# Fitting a minibinder to an Algoriphagus ferredoxin subunit

The target is an Algoriphagus protein, possibly a single domain, annotated as the ferredoxin subunit of a nitrite reductase or ring-hydroxylating dioxygenase.

Target sequence: MKQFLFGNSPDSVNDLFPDRVIKRLLLDEEEIGVLRIGNTFFAFQSSCPHRGASLIQAHINGQGEIICPLHQYRFDLKTGQLKMGFCGDLKVFQTQLTEEGLLVFTQ

The site centres on a strand running from K23 to L26. Around it lie F6, L16 and F17, the acidic D28, E29 and E31, and a loop carrying S54 and Q57. The binder has 80 residues and meets this surface mainly with its β-strands.

Starting binder: MSEYEKKAIEAIKKVAKEVLESIPRNSVLTVYDGNLEIDLAISKSKKKIKVFIDVLDPNGGYEELEPMTYTYEEFKKLLQ

A model of the two together, with the target as the first chain:
């Protein structure tokens, strides 16, 4: 399990990750999306498991689900569990906000 | 280089100092220019910058162009 640090303080992390805006990050060669809602961070694979459509501009509904723009498949942001559609679950990554910045962990 | 790619590079030049100061830290920067959303993802371990260009549609859609990848040296030359 590798870890990657973004920012250098909690304030700098808020600047990097504006509220409710999905940002593209690189964990080595892997492109992921990270989304801040309030003080909570969600990290997930940037491509939809169904057909690889980008999730970077995806809609987030009021039930904490990310909606793939291509076929409207829905995944739980916290767990990655598929809620609507016929494919595998969304790969999610653990995050931890620290005094040194945001840590993102590979599986 | 396509017209969108040229436009994106010119937009990045306007924030070149901030980008270069972020190297080599893992970071992300977003630049908007008209209907373009330009994301720069900086990888410390791979010593590369990946540039993503989304062409935003007024009706809410978008087209994601193929990303461009640069070493730090290539990127510095690009910004000159």
């Amino acid at each position: 399990m590798k870890q990657f640090l973004f920012g250098n303080s909690p304030d700098s992390v808020n600047d990097l990750f504006p509220d409710r805006v999905i940002k593209r990050l690189l964990l080595d060669e892997e492109e992921i999306g990270v989304l801040r809602i309030g003080n909570t961070f969600f990290a997930f694979q940037s491509s939809c498991p169904h057909r690889g459509a980008s999730l970077i501009q995806a809609h987030i509904n009021g039930q904490g689900e990310i909606i793939c723009p291509l076929h409207q498949y829905r995944f739980d942001l916290k767990t990655g569990q598929l809620k609507m559609g016929f494919c595998g679950d969304l790969k999610v990554f653990q995050t931890q906000l620290t005094e040194e910045g945001l840590l993102v962990f590979t599986q | 280089m396509s017209e969108y790619e040229k436009k994106a590079i010119e937009a990045i030049k306007k924030v070149a100092k901030e980008v270069l100061e972020s190297i080599p830290r893992n970071s992300v920067l977003t630049v908007y220019d008209g209907n373009l959303e330009i994301d720069l993802a900086i990888s410390k371990s791979k010593k590369k910058i990946k540039v993503f260009i989304d062409v935003l549609d007024p009706n809410g859609g978008y087209e994601e162009l193929e990303p461009m990848t640069y070493t730090y040296e290539e990127f510095k030359k690009l910004l000159q």

Every structure and binding outcome here is computed, and none has been measured. Each candidate is built from the best design so far and compared with it.

## Around target R24 and Q57

With N26Q, E37D and D39N, predicted binding comes out weaker than for the starting design. Originally, binder N26 rests against target F6, E37 hydrogen-bonds to target Q57, and D39 forms a salt bridge with target R24. The candidate has no reliable placement and is dropped. A shorter reach at 37 or the lost charge at 39 could be responsible, but the three replacements cannot be separated.

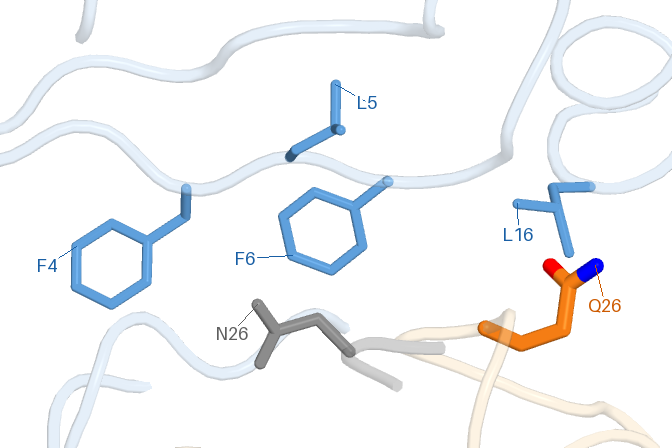
N26Q laid onto the earlier pose near target F4, L5, F6 and L16, with the old side chain gray, the new one orange and target residues blue. The close-ups each come from a single predicted structure, whose polar contacts are dashed; the description keeps to bonds found in a majority of the models.

Benchmarked against the starting design, D54V ranks far higher for predicted binding. In the third strand, binder D54 makes a salt bridge with target R24 and a hydrogen bond to Q57. Valine only grazes them, and binder Y62 also loses its hydrogen bond to the backbone of target S54. The contacts therefore do not explain the gain. Valine may help because it favors β-strands and removes one of three acids clustered around a single arginine. D54V is carried forward.

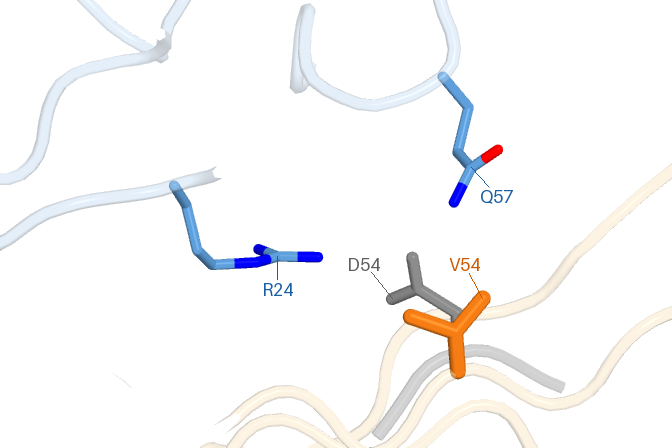
D54V beside target R24 and Q57.

F52H points to a large loss of predicted affinity. Binder F52, on the same strand, lies against target R24 and E31, whereas the histidine candidate finds no dependable pose. Charged side chains have nonpolar stems, and a phenyl ring probably covers these better than a smaller, polar imidazole. F52 stays.

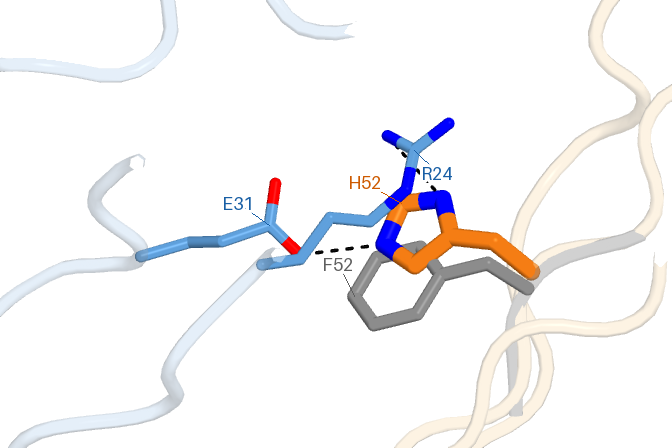
F52H with target R24 and E31.

## The hydrophobic patch and the neighboring strands

Introduced together, V28F, D33V and K48L are predicted to improve binding. Binder V28, in the first strand, touches target L16, F17, K23 and L25; phenylalanine keeps these contacts and also reaches F6. Binder position 33 has no steady contact either way, while 48 shifts from brushing target E29 to brushing L26.

Elsewhere, binder A41 gains contact with target L25, and binder S43 and Y62 hydrogen-bond to the backbones of target D28 and S54, although binder N26 loses a bond to the backbone of target L5. Fuller coverage of the hydrophobic patch is a plausible cause, but it is not isolated. All three replacements are kept.

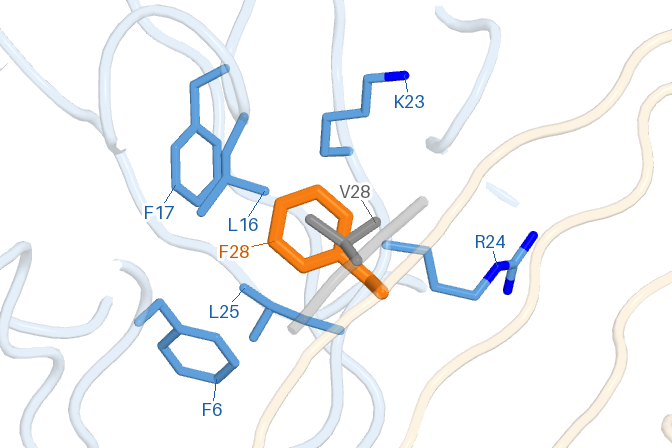
V28F among target F6, L16, F17, K23 and L25.

With D39P, K50M and Y62F, predicted binding is far weaker than for the best design so far. Binder D39 and K50 form salt bridges with target R24 and E31, and Y62 lies along target S54, Q57 and P69 while bonding to the S54 backbone. The replacements remove both charges and the tyrosine hydroxyl, and put proline into a strand. Any of these could explain why no clear pose emerges, and none is retained.

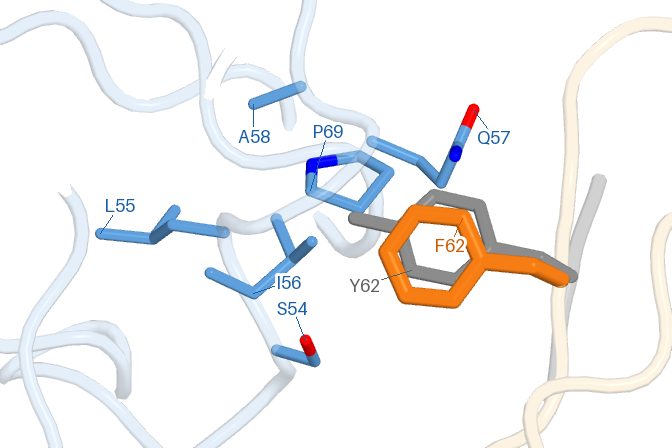
Y62F laid onto the earlier pose beside target S54, Q57 and P69.

The candidate combining K50M, Y62H and E64K ranks far lower for predicted binding and is discarded. It cannot be placed with confidence. Besides giving up the binder's K50 salt bridge and shrinking the ring at 62, it reverses the charge of binder E64, which pairs with target R24 and hydrogen-bonds to S54. Repulsion between lysine and arginine may contribute.

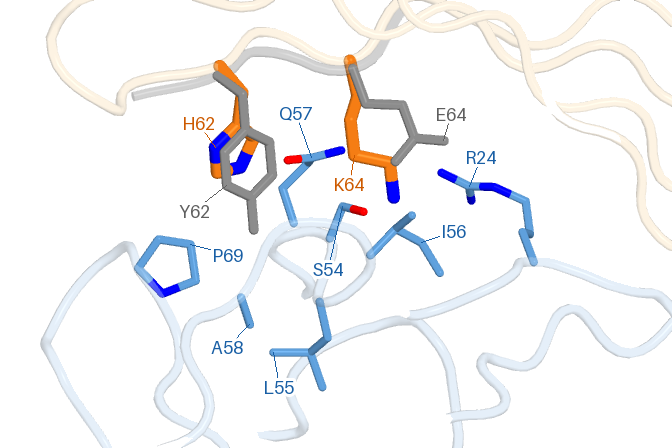
Y62H and E64K laid onto the earlier pose near target R24, S54, Q57 and P69.

For N26E, Y32T and A41F, the prediction is a large affinity loss. Binder N26 touches target F6, Y32 has no steady contact, and A41, in the second strand, sits against target L25 and L26. The new geometry is uncertain, but a phenyl ring may not fit where a methyl group already meets the target. The candidate is set aside.

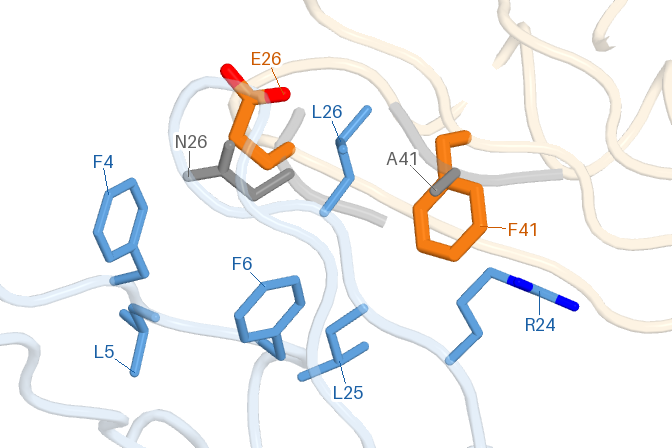
A41F and N26E with target F6, L25 and L26.

Introducing F28V, E37I and E64Y greatly impairs modelled binding and leaves no trustworthy pose. Valine shrinks the binder's side chain at the hydrophobic patch, isoleucine cannot make the E37 hydrogen bond to target Q57, and tyrosine cannot form the E64 salt bridge with target R24. Their individual costs are unknown, and all are dropped.

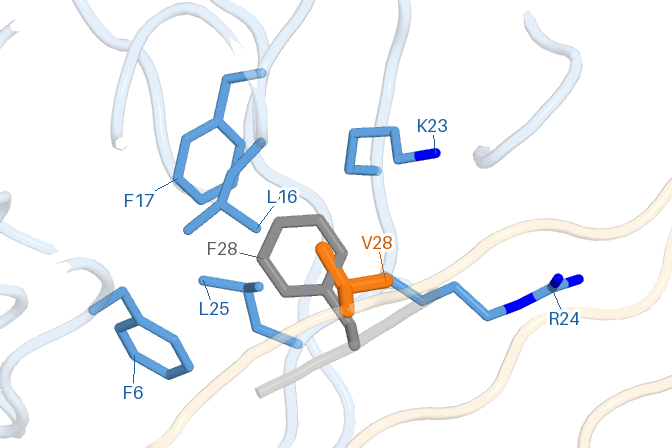
F28V facing target F6, L16, F17, K23 and L25.

## The loop around target S54 and Q57

With D39L and Y62D, binding is predicted to be far weaker, so neither is kept. Leucine removes the charge that binder D39 offers target R24, and aspartate removes the ring that binder Y62 lays along target S54, Q57 and P69. The candidate has no settled position, which may reflect either loss or both.

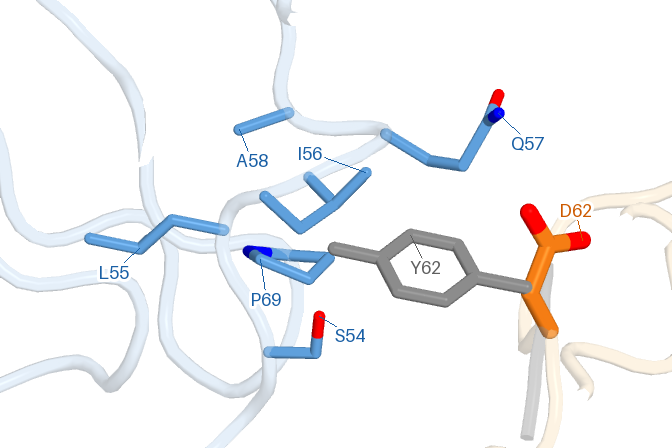
Y62D laid onto the earlier pose beside target S54, Q57 and P69.

Against the best design so far, L56F with T69S ranks higher for predicted binding. Binder position 56, in the third strand, rests on target Q57 before and after, and position 69 has no steady target contact. Binder Y62 loses its backbone hydrogen bond to target S54, and binder E64 packs less against that serine. A flat ring may cover the glutamine better, but the contacts do not establish a cause. Both replacements go forward.

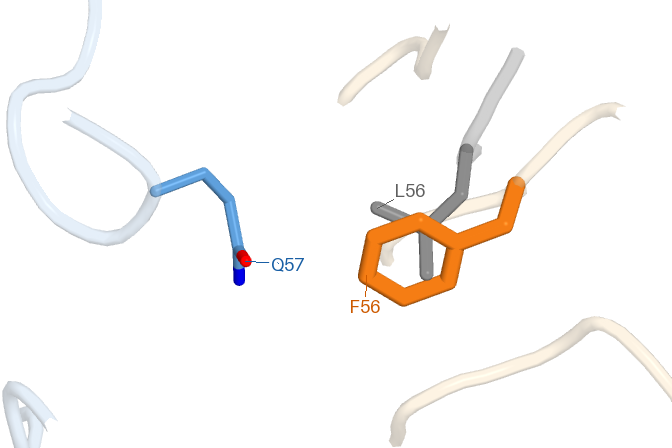
L56F beside target Q57.

F28L with E64R signals a large drop in predicted affinity, with no convincing pose. Leucine offers target F6, L16 and F17 less surface than binder F28 does, while arginine at binder position 64 replaces an attraction to target R24 with a like charge. Either could matter, and the pair is discarded.

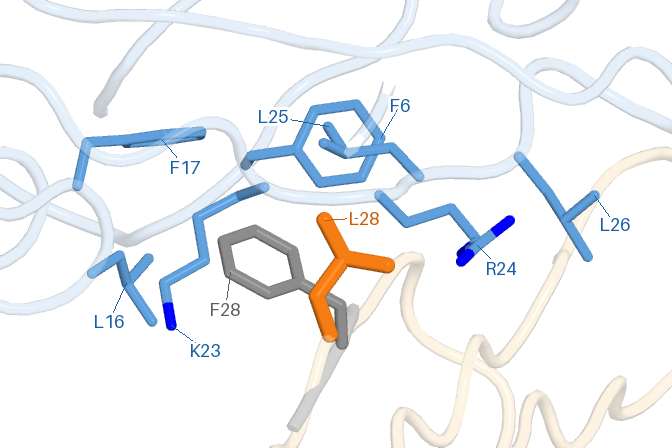
F28L laid onto the earlier pose near target F6, L16, F17 and L25.

## The binder's helices and the central strand of the site

Y4D has essentially no effect on predicted binding. Neither side chain at this position in the binder's first helix makes steady contact with the target, which probably explains the tolerance. Binder D39 gains some packing against target R24 without evident benefit, and Y4 stays.

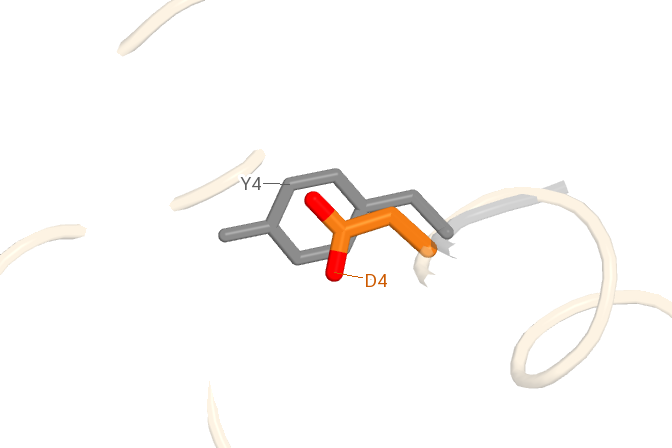
Y4D, with no target residue close enough to be drawn.

With I23L, E64D and L78A, predicted binding comes out stronger. Binder positions 23 and 78 lie in helices and make no steady target contact. In the fourth strand, D64 preserves the salt bridge to target R24 and the hydrogen bond to S54, and it also packs against S54. Binder Y62 regains its bond to that serine's backbone, and K50 adds packing against target E31. The shorter acid may seat this edge more snugly, though the helix replacements could act indirectly. All three are kept.

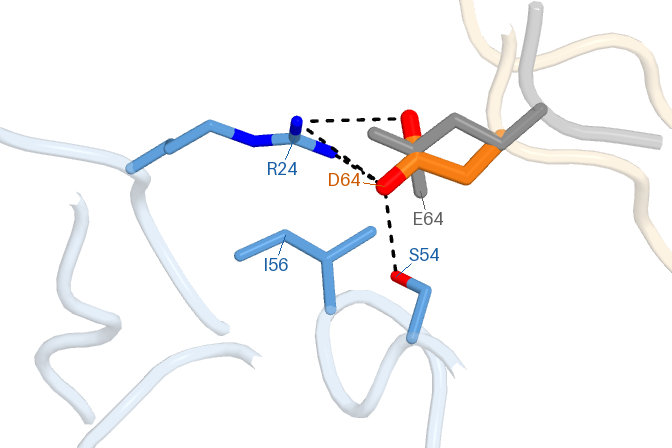
E64D with target R24, S54 and I56.

S45T ranks about level with the best design so far for predicted binding. This binder loop position hydrogen-bonds to target D28 as either serine or threonine, so the shared hydroxyl appears sufficient and the extra methyl unimportant. S45 remains.

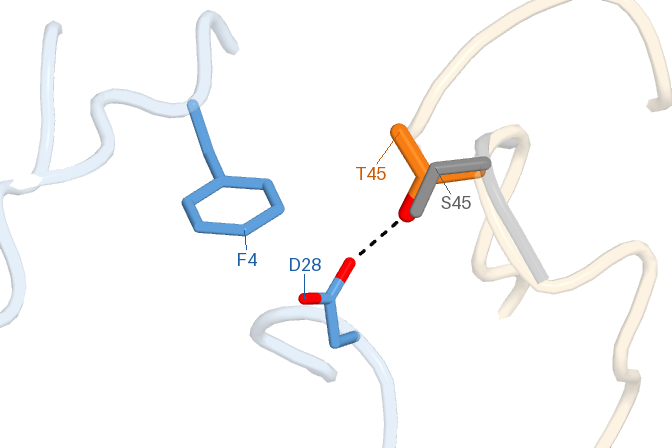
S45T near target F4 and D28.

A41I brings a large predicted loss of affinity and is dropped. Binder A41 nestles against target L25 and L26, but with isoleucine no reliable pose is found. This single replacement agrees with the earlier A41F candidate: the space seems too tight for a bulky side chain, even a hydrophobic one.

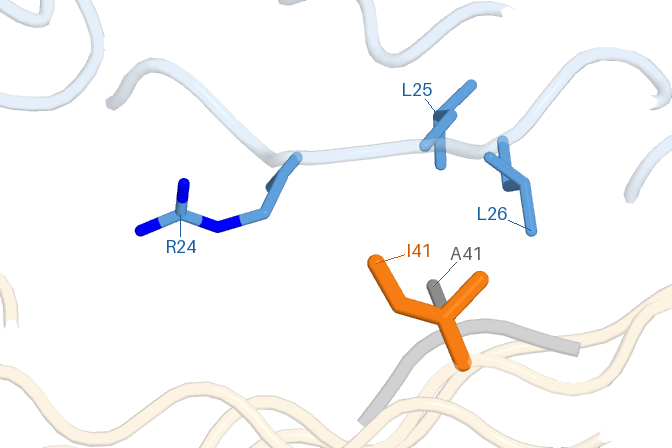
A41I against target R24, L25 and L26.

Together, N26E, S43N and F56P greatly impair predicted binding. Binder E26 only skims target F6. N43 keeps the serine's contacts with target D28, including the backbone hydrogen bond, but loses L26, and P56 no longer holds contact with target Q57. Binder K46 loses its packing on target E29, and L48 on target L26 and E29, while D39 gains some on R24. The interface seems to loosen at both ends, and the candidate is not kept.

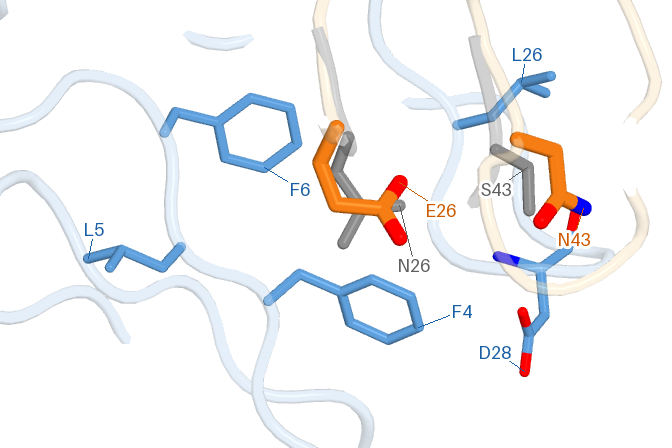
S43N and N26E with target F6, L26 and D28.

## What the target asks of a binder

The best design overall carries I23L, V28F, D33V, K48L, D54V, L56F, E64D, T69S and L78A. Its predicted binding is far better than that of the starting design, and its interface is modelled with confidence.

Final binder: MSEYEKKAIEAIKKVAKEVLESLPRNSFLTVYVGNLEIDLAISKSKKLIKVFIVVFDPNGGYEDLEPMSYTYEEFKKALQ

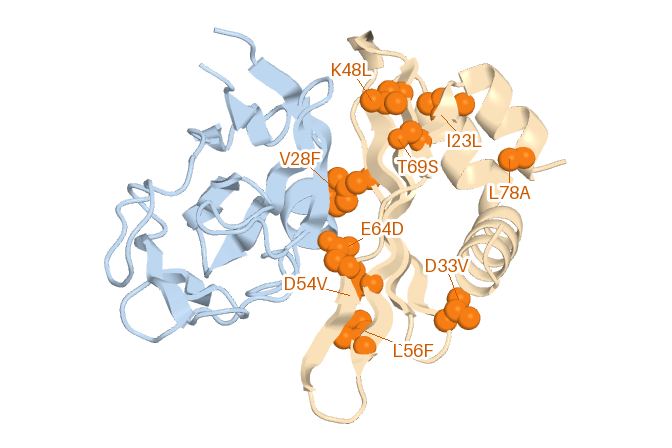
The final complex, with the target pale blue, the binder pale orange and side chains that differ from the start as orange spheres.

The predictions favor phenylalanine at binder position 52, over target R24 and E31, along with valine rather than aspartate at 54 and a small alanine at 41 against target L25 and L26. Single replacements support each of these choices.

Combined replacements suggest further preferences: binder F28 in the target's F6, L16, F17 and L25 patch, F56 on target Q57, and Y62 along the target's S54 loop. They also favor an acid at binder position 64 for target R24 and a lysine at 50 for target E31. Binder T30, E37 and S43 supply hydrogen bonds to target K23, Q57 and D28, and either serine or threonine serves at 45.

The predictions argue against bulk at binder position 41 and histidine at 52. Less directly, they discourage positive charge at 64, smaller side chains at 28, and proline in the contacting strands. They also favor leaving binder D39 in place, although it is never replaced alone and is not among the final design's steady contacts.